Antibody Fv variants against an archaeal RelE/ParE family toxin

The target is a type II toxin-antitoxin system RelE/ParE family toxin from Archaea.

Target sequence: MYQVELTKLAKQFLKKLSQQNAELILKKVHTLRDNPFPKLKKLKGSKLWRLRIANYRAVIDVIISGKKIRVLRIGHRKNIY

Starting Fv, with its heavy and light chains each numbered sequentially: VH: QVQLQESGPGLVKPSETLSLTCTVSGFSVSEYFLHWVRQAPGKGLEWLGVIRHYYGTKYNTPFTSRLTISVDTSKNQFSLKLSSVTAADTAVYYCARFHNLALDHWGQGTLVTVSS VL: EIVLTQSPDFQSVTPKEKVTITCRASQSVGTLLHWYQQKPDQSPKLLIKHASTLHSGIPSRFSGSGSGTDFTLTINSLEAEDAATYYCQQSSSDPLTFGQGTKLEIK

A model of the two together, with the target as the first chain:
Amino acid sequence: MYQVELTKLAKQFLKKLSQQNAELILKKVHTLRDNPFPKLKKLKGSKLWRLRIANYRAVIDVIISGKKIRVLRIGHRKNIY
Amino acid sequence: QVQLQESGPGLVKPSETLSLTCTVSGFSVSEYFLHWVRQAPGKGLEWLGVIRHYYGTKYNTPFTSRLTISVDTSKNQFSLKLSSVTAADTAVYYCARFHNLALDHWGQGTLVTVSS
Amino acid sequence: EIVLTQSPDFQSVTPKEKVTITCRASQSVGTLLHWYQQKPDQSPKLLIKHASTLHSGIPSRFSGSGSGTDFTLTINSLEAEDAATYYCQQSSSDPLTFGQGTKLEIK
């Protein structure tokens, strides 16, 4: 299984949210542990990926050699770009 | 089977630190938002705070300077420390699990009395 | 902070009658309002979640309704074992808050 890590920036965004919305995001991120790629869309011009969680988006780095999923940034879909 | 059980001293002296532990079974402390709630004798329910893996902690505003909630994943426990207690902190203390947006399982509660 | 105000504070009721308890929120909580029953010397017990969804194992005489700011807990045919204090609670925003409680007693 892949190990999930969140950056300080991602954790700071989660802490602003209600427990409902933070749990929604955390549950979706945890689904990546078994097989990340079917749930991810590659960002144009980048080695990074996007995860869609309702009105939120997460920017994801997948490190295959270390079996690590790094959540770099989380934001509202309208504000992440 | 989901269970939560509070433990700790029932009597604490004023100005000291109240320390409680919630031992859980049937789920991992790292998988849910975990809450502390208290109830002064004859009074209503008061939310103290919450802990969740990756999210961290949040405390109710009156308690931000005195309250620490922590987790021990190896023992499947989470804990409460409330410093500088007074008689106003006398209450039954509950731990509870947040699931599907409600507090679906509660411990039995433990009475803590703050008295000289 | 969202204030929840319950009505009435206290009600003495006859068995088999319909009981209605209200909860008003100071701002909209959508459907993120939940009801708990607390019997003397016991911990709270979840009755209704998300305004109207009956929690597993709760008798069907309990029901909930409402959204936004106005919510109702109904007991359609009161039984003696329903003597308790009832609390509403919102999970829409932090801090989580509870209503002041409604105590039901049997006549």

Every structure and effect reported here is computed rather than measured, and rests on how a prediction model judges the interface.

1. The edit is heavy Tyr55 to Phe, in CDR-H2. The tyrosine lies against target Leu14, Lys15 and Ala22 and hydrogen bonds to the backbone of target Leu17. In this binder, the edit impairs predicted binding, so the starting design remains the reference, meaning the best design so far. The variant cannot be placed reliably on the target. Since Phe lacks only the hydroxyl, a polar group on this ring may be useful.

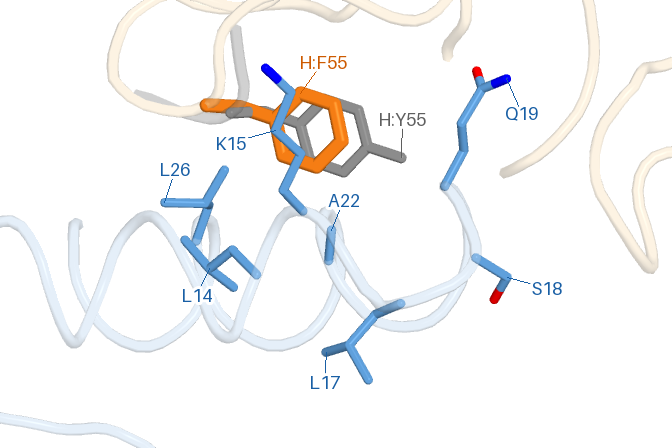
Heavy Tyr55 to Phe near target Leu14, Lys15, Leu17 and Ala22, with the old side chain gray, the new one orange and target residues blue. Throughout, dashed lines are the polar contacts of just the one model drawn; some don't hold up in repeat predictions, and the text doesn't count them.

2. This variant combines heavy Phe33 to Leu, in CDR-H1, with heavy Tyr54 to Val, in CDR-H2. The phenylalanine rests on target Gln19 and Glu23, while the tyrosine touches target Leu6, Lys11 and Leu26 and bonds to the backbone of target Val4. Predicted affinity comes out far behind the reference, with no dependable binding geometry. Smaller aliphatic side chains probably cannot cover the same surface as the rings, although the two effects cannot be separated.

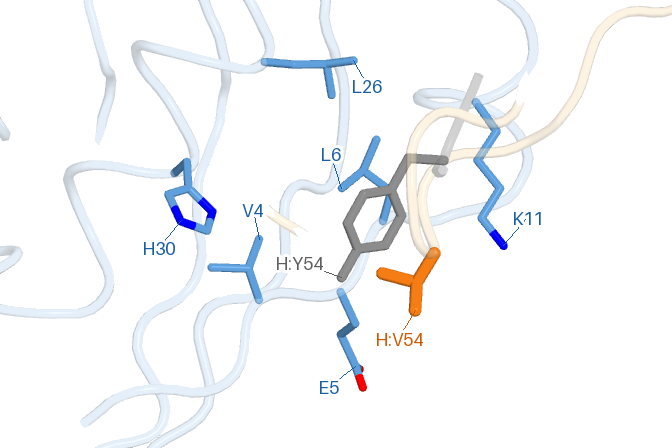
Heavy Tyr54 to Val, with target Val4, Leu6, Lys11 and Leu26.

3. Heavy Phe33 to Ser is paired with light Leu32 to His, in CDR-L1. The ring contacts target Gln19 and Glu23, and the leucine only grazes target Gln20. The substitutions sharply reduce predicted affinity and leave the docking uncertain. Losing the ring is the likelier cause, given how little the leucine touches, but neither edit is tested alone.

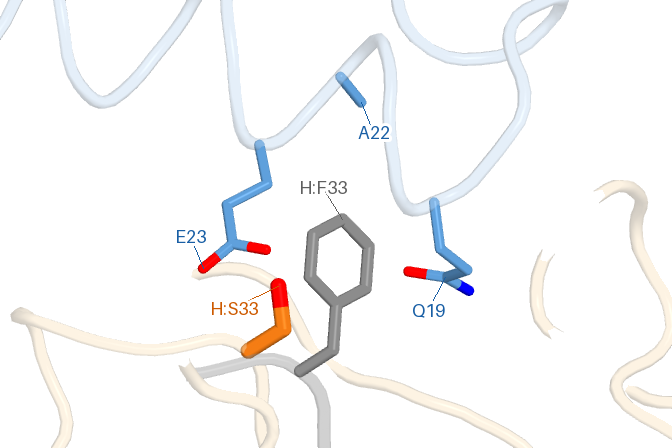
Heavy Phe33 to Ser, with target Gln19, Ala22 and Glu23.

4. Both edits fall in CDR-H2: heavy Tyr55 to Pro and heavy Lys58 to Leu. The tyrosine covers target Leu14, Lys15 and Ala22, and the lysine leans on target Lys15 and bonds to its backbone. Together they severely impair modelled binding, and no trustworthy pose emerges. Proline removes the ring and may distort the loop, while a leucine side chain cannot hydrogen bond, so either could contribute.

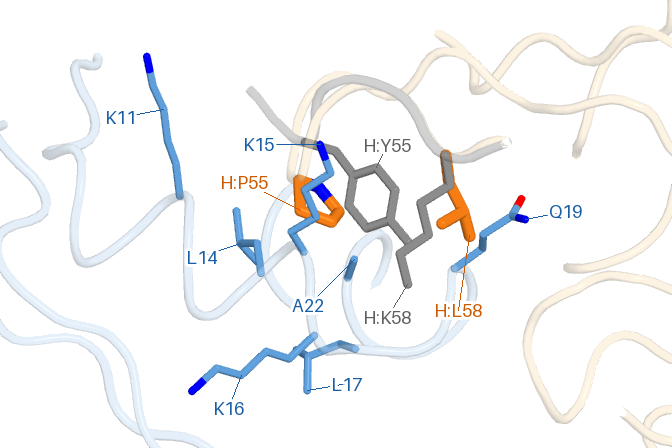
Heavy Tyr55 to Pro and Lys58 to Leu, laid onto the earlier design's pose beside target Leu14, Lys15, Leu17 and Ala22.

5. Light Leu32 to Ile changes a residue at the fringe of target Gln20. Predicted affinity comes out about even with the reference, which is still the starting design. Isoleucine makes the same glancing contact, so the branching of this side chain seems to matter little.

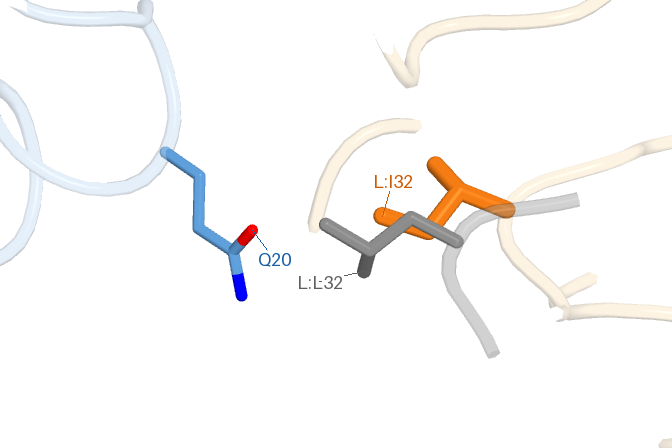
Light Leu32 to Ile, with target Gln20.

6. Light Ser92 to Gln alters a CDR-L3 residue that has no consistent contact with the target. The substitution greatly enhances predicted affinity, and this variant becomes the reference. The glutamine only brushes target Ser18, but contacts shift elsewhere. Heavy Phe33 gains target Ala22 and Leu26, and heavy Phe98 gains target Gln20. Heavy Tyr54 and Tyr55 lose their bonds to the backbone of target Val4 and Leu17, and heavy Tyr55 leaves target Ala22. The glutamine's own contact does not explain so large a gain, which may reflect the Fv settling differently on the target.

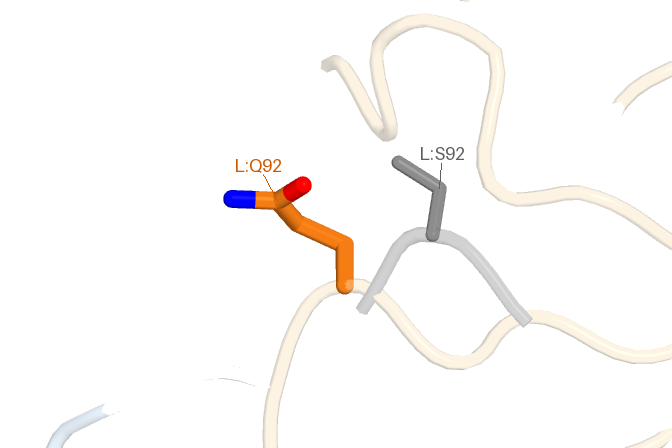
Light Ser92 to Gln, with no target residue close enough to draw.

7. Heavy Tyr54 to His comes with light Gln92 to Tyr. The heavy tyrosine now sits against target Val4, Leu6 and Leu26 and hydrogen bonds to target His30, while the glutamine skims target Ser18. The pair strongly impairs predicted binding, and the new contacts cannot be read reliably. Histidine may be too small and polar for that hydrophobic patch, but the variant also gives up the helpful glutamine.

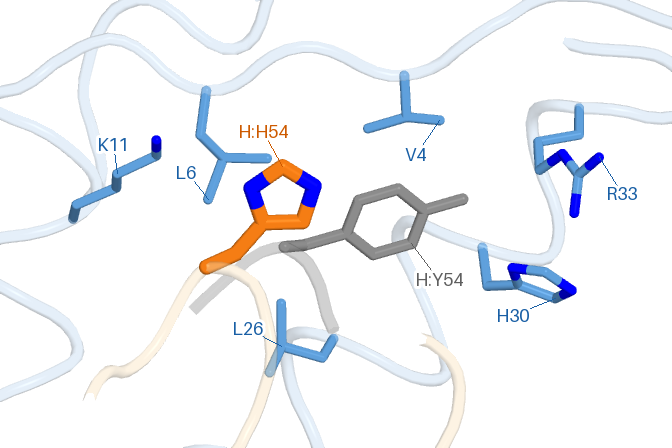
Heavy Tyr54 to His, with target Val4, Leu6, Leu26 and His30.

8. Heavy Lys58 to Tyr replaces a side chain that bonds to the backbone of target Lys15. Computed affinity falls far behind the reference, and the complex has no settled arrangement. A flexible amine can reach a backbone carbonyl where a rigid ring may not, and this particular reference may depend on that bond.

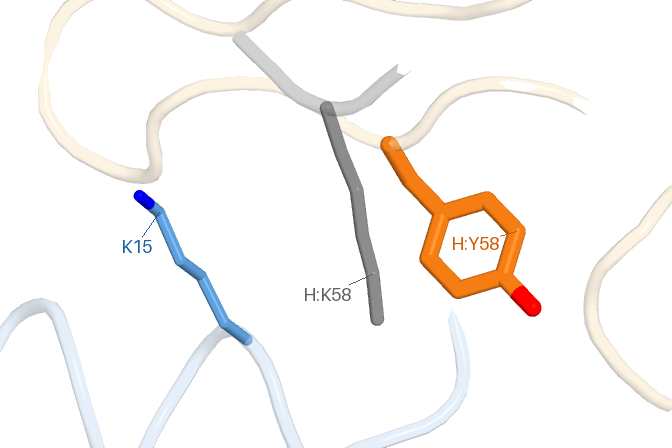
Heavy Lys58 to Tyr, with target Lys15.

9. Heavy Phe98 to Ile changes a CDR-H3 ring that lies across target Gln19 and Gln20. The substitution greatly reduces predicted affinity, leaving no reliable pose to inspect. A flat ring plausibly fits against these glutamines better than a shorter, branched side chain does.

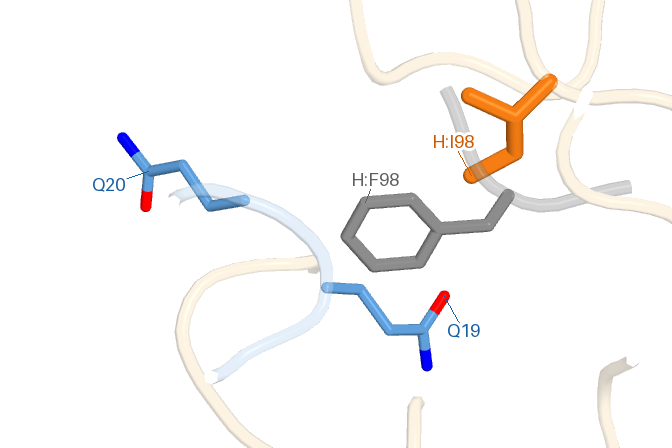
Heavy Phe98 to Ile, with target Gln19 and Gln20.

10. Heavy Leu101 to Gly is also in CDR-H3. The leucine touches target Gln20 and hydrogen bonds to it through its own backbone. The edit improves predicted binding and joins light Gln92 in the reference. Glycine keeps the backbone bond and gives up the packing. Contacts alone do not explain the gain, though less bulk or a freer backbone may let the loop sit more comfortably.

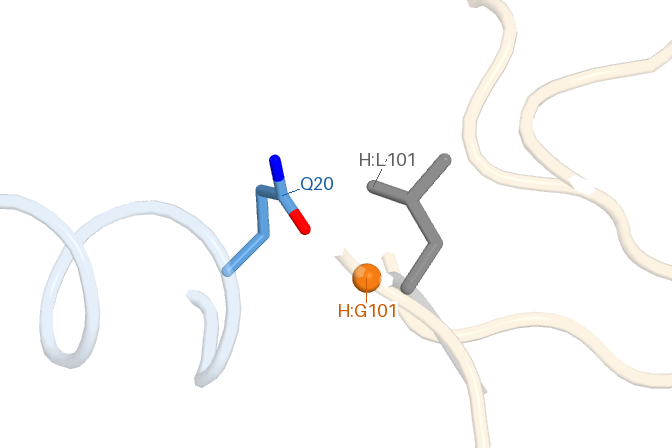
Heavy Leu101 to Gly, with target Gln20.

11. Heavy Arg52 to Gln and heavy Tyr55 to Trp are made together in CDR-H2. Both old residues touch target Leu26, and the tyrosine also covers target Leu14 and Lys15, bonding to the latter through its own backbone. Predicted affinity comes out ahead, so both edits enter the reference. The new residues keep those contacts. Elsewhere, heavy Glu31 reaches target His30 and heavy His99 bonds to target Glu23, while light Leu96 eases off target Gln19. The benefit may come through the neighbouring loops, but this variant cannot assign it to either edit.

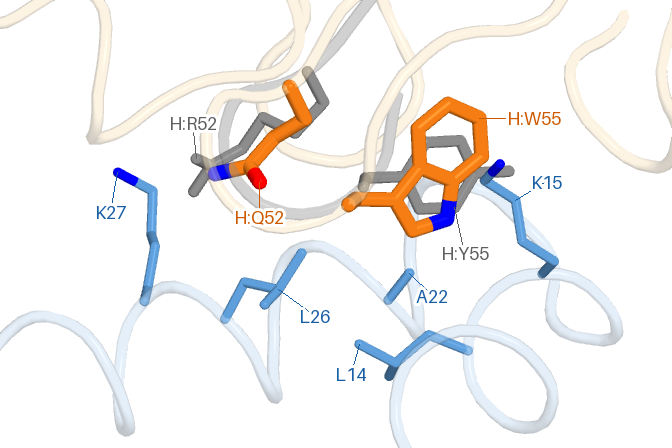
Heavy Arg52 to Gln and Tyr55 to Trp, with target Leu14, Lys15, Ala22, Leu26 and Lys27.

12. Heavy Gln52 to Arg restores the original residue where glutamine meets target Leu26. The substitution reduces predicted affinity, so glutamine stays. Arginine still reaches that leucine, but heavy Glu31, Tyr32 and His99 lose contacts with target His30, Lys27 and Glu23, respectively. The longer, charged side chain may keep CDR-H1 and CDR-H3 from closing onto this helix.

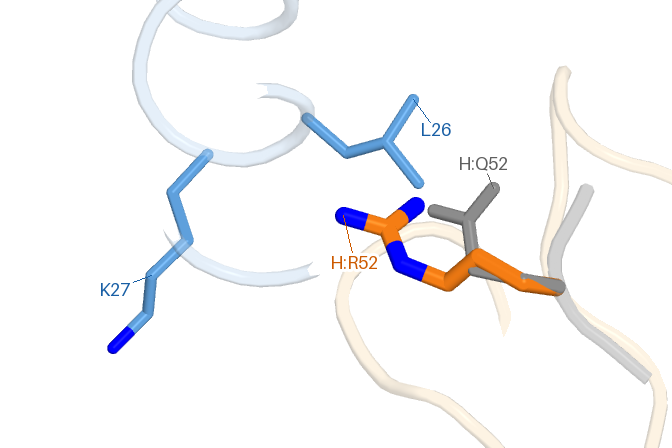
Heavy Gln52 to Arg, with target Leu26 and Lys27.

13. Heavy Gln52 to Arg is now combined with light Asp94 to Asn, in CDR-L3. The glutamine touches target Leu26, and the aspartate hydrogen bonds to target Gln19. These edits severely impair modelled binding. Both contacts survive and arginine adds a salt bridge to target Glu23, yet heavy Glu31, Tyr32 and Val50 lose their packing. The drop exceeds that for arginine alone, suggesting that the aspartate's charge helps in this setting.

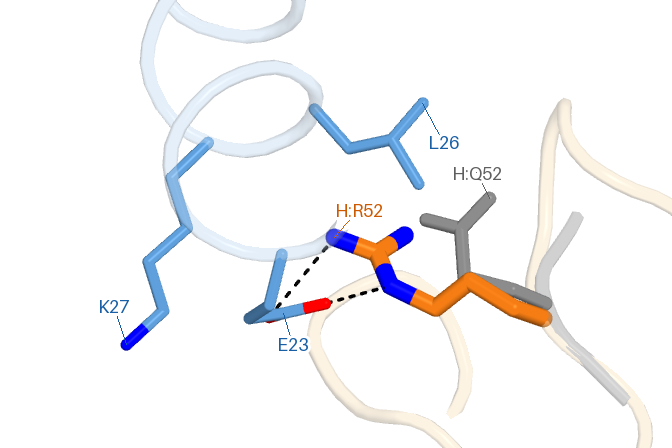
Heavy Gln52 to Arg, with target Glu23, Leu26 and Lys27.

14. Light Leu96 to Met changes a CDR-L3 residue that just reaches target Gln19. Expected affinity is about level with the reference, and leucine is kept. Methionine makes fuller contact with the glutamine, but that may only offset the cost of ordering a more flexible side chain.

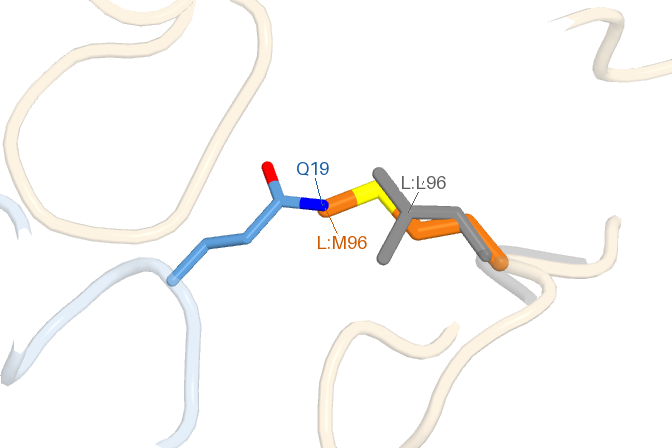
Light Leu96 to Met, with target Gln19.

15. Heavy Lys58 to Tyr is paired with light Asp94 to Asn. The lysine rests on target Lys15 and bonds to its backbone, and the aspartate bonds to target Gln19. The substitutions are roughly neutral for predicted affinity and are not carried forward. Asparagine keeps its bond, tyrosine finds no lasting contact, and heavy Trp55 loses its backbone bond to target Lys15. The contrast with variant 8 suggests that contacts gained since then make the lysine dispensable, though compensation by asparagine cannot be excluded.

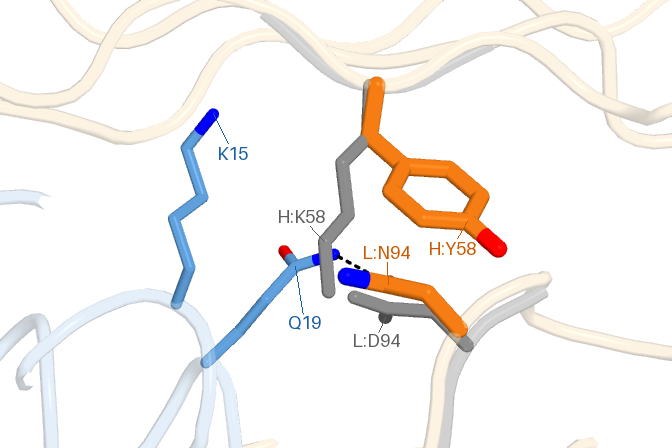
Heavy Lys58 to Tyr and light Asp94 to Asn, with target Lys15 and Gln19.

16. This variant carries heavy Tyr54 to Gln and heavy Gly101 to Gln. The tyrosine spans target Val4, Leu6, Leu26 and His30, while the glycine lightly touches target Gln20 and Glu23. The pair greatly impairs predicted binding. Heavy Gln54 holds on to target His30 but loses the hydrophobic residues. Heavy Gln101 bonds to target Gln20 and Glu23, and further polar contacts appear elsewhere as CDR-H1 loses packing. The added bonds apparently cannot replace the lost packing, although giving up the glycine may also hurt.

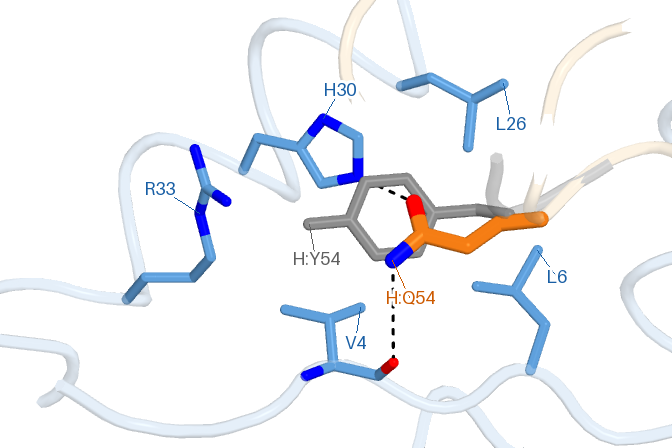
Heavy Tyr54 to Gln, with target Val4, Leu6, Leu26 and His30.

17. Heavy Trp55 to Tyr swaps the ring that covers target Leu14, Lys15 and Leu26. Predicted affinity comes out about even, and the reference keeps tryptophan. Tyrosine makes the same contacts, including the backbone bond to target Lys15. Taken with variant 12, this points to heavy Gln52 as the source of the gain in variant 11.

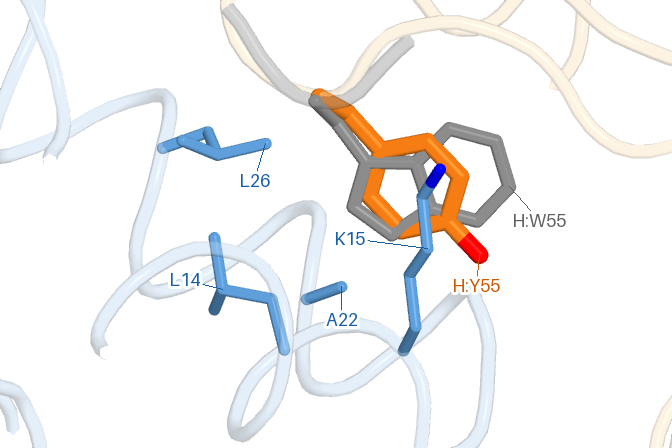
Heavy Trp55 to Tyr, with target Leu14, Lys15, Ala22 and Leu26.

18. Heavy Gln52 to Arg and heavy Lys58 to Tyr change residues that contact target Leu26 and Lys15, respectively. The substitutions reduce predicted affinity, and the reference stands. Arginine forms the salt bridge to target Glu23, tyrosine makes no stable contact, and heavy Glu31, Tyr32 and Val50 lose packing. The loss resembles that in variant 12, so arginine probably accounts for most of it.

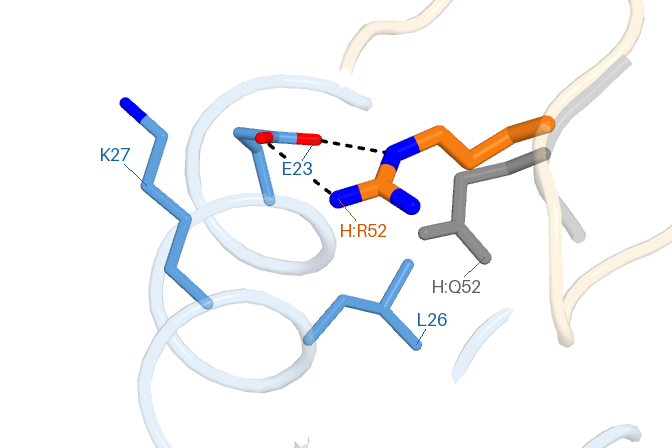
Heavy Gln52 to Arg beside target Glu23, Leu26 and Lys27.

The best design overall is variant 11, which is predicted to bind far better than the start. It carries light Ser92 to Gln, heavy Leu101 to Gly, heavy Arg52 to Gln and heavy Tyr55 to Trp.

Final sequence: VH: QVQLQESGPGLVKPSETLSLTCTVSGFSVSEYFLHWVRQAPGKGLEWLGVIQHYWGTKYNTPFTSRLTISVDTSKNQFSLKLSSVTAADTAVYYCARFHNGALDHWGQGTLVTVSS VL: EIVLTQSPDFQSVTPKEKVTITCRASQSVGTLLHWYQQKPDQSPKLLIKHASTLHSGIPSRFSGSGSGTDFTLTINSLEAEDAATYYCQQSQSDPLTFGQGTKLEIK

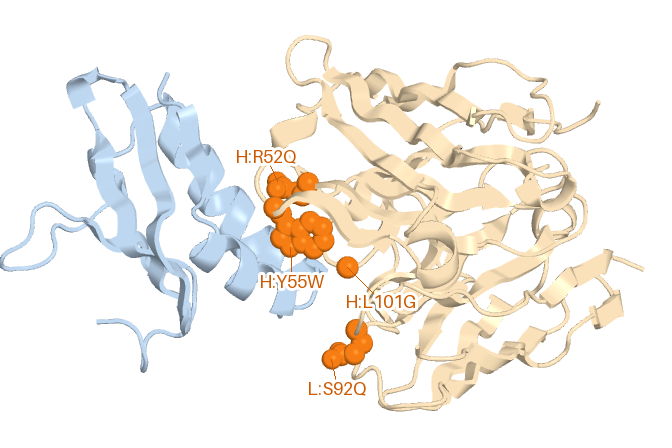
The whole final complex, with the target pale blue, the binder pale orange and side chains that differ from the start as orange spheres.

Against this target, the predictions favor heavy chain aromatics laid over a mostly helical surface. Heavy Phe98 on target Gln19 and Gln20 has direct support from a single edit, and heavy position 55 accepts Tyr or Trp over target Leu14, Lys15 and Leu26. Heavy Phe33, along target Gln19, Ala22, Glu23 and Leu26, and heavy Tyr54, on target Val4, Leu6, Leu26 and His30, also look important, though they are only changed in paired edits. Hydrogen bonds from heavy His35 and light Asp94 to target Gln19, and from CDR-H3 to target Glu23, complete the core.

Around that core, the predictions favor Gln at light 92, a neutral Gln at heavy 52 and Gly at heavy 101. Lys is the safer choice at heavy 58, although its value depends on the other residues present, and light 32 and 96 tolerate the conservative swaps tried. They argue against shrinking the rings, returning Arg to heavy 52, or accepting extra hydrogen bonds and salt bridges at the expense of packing.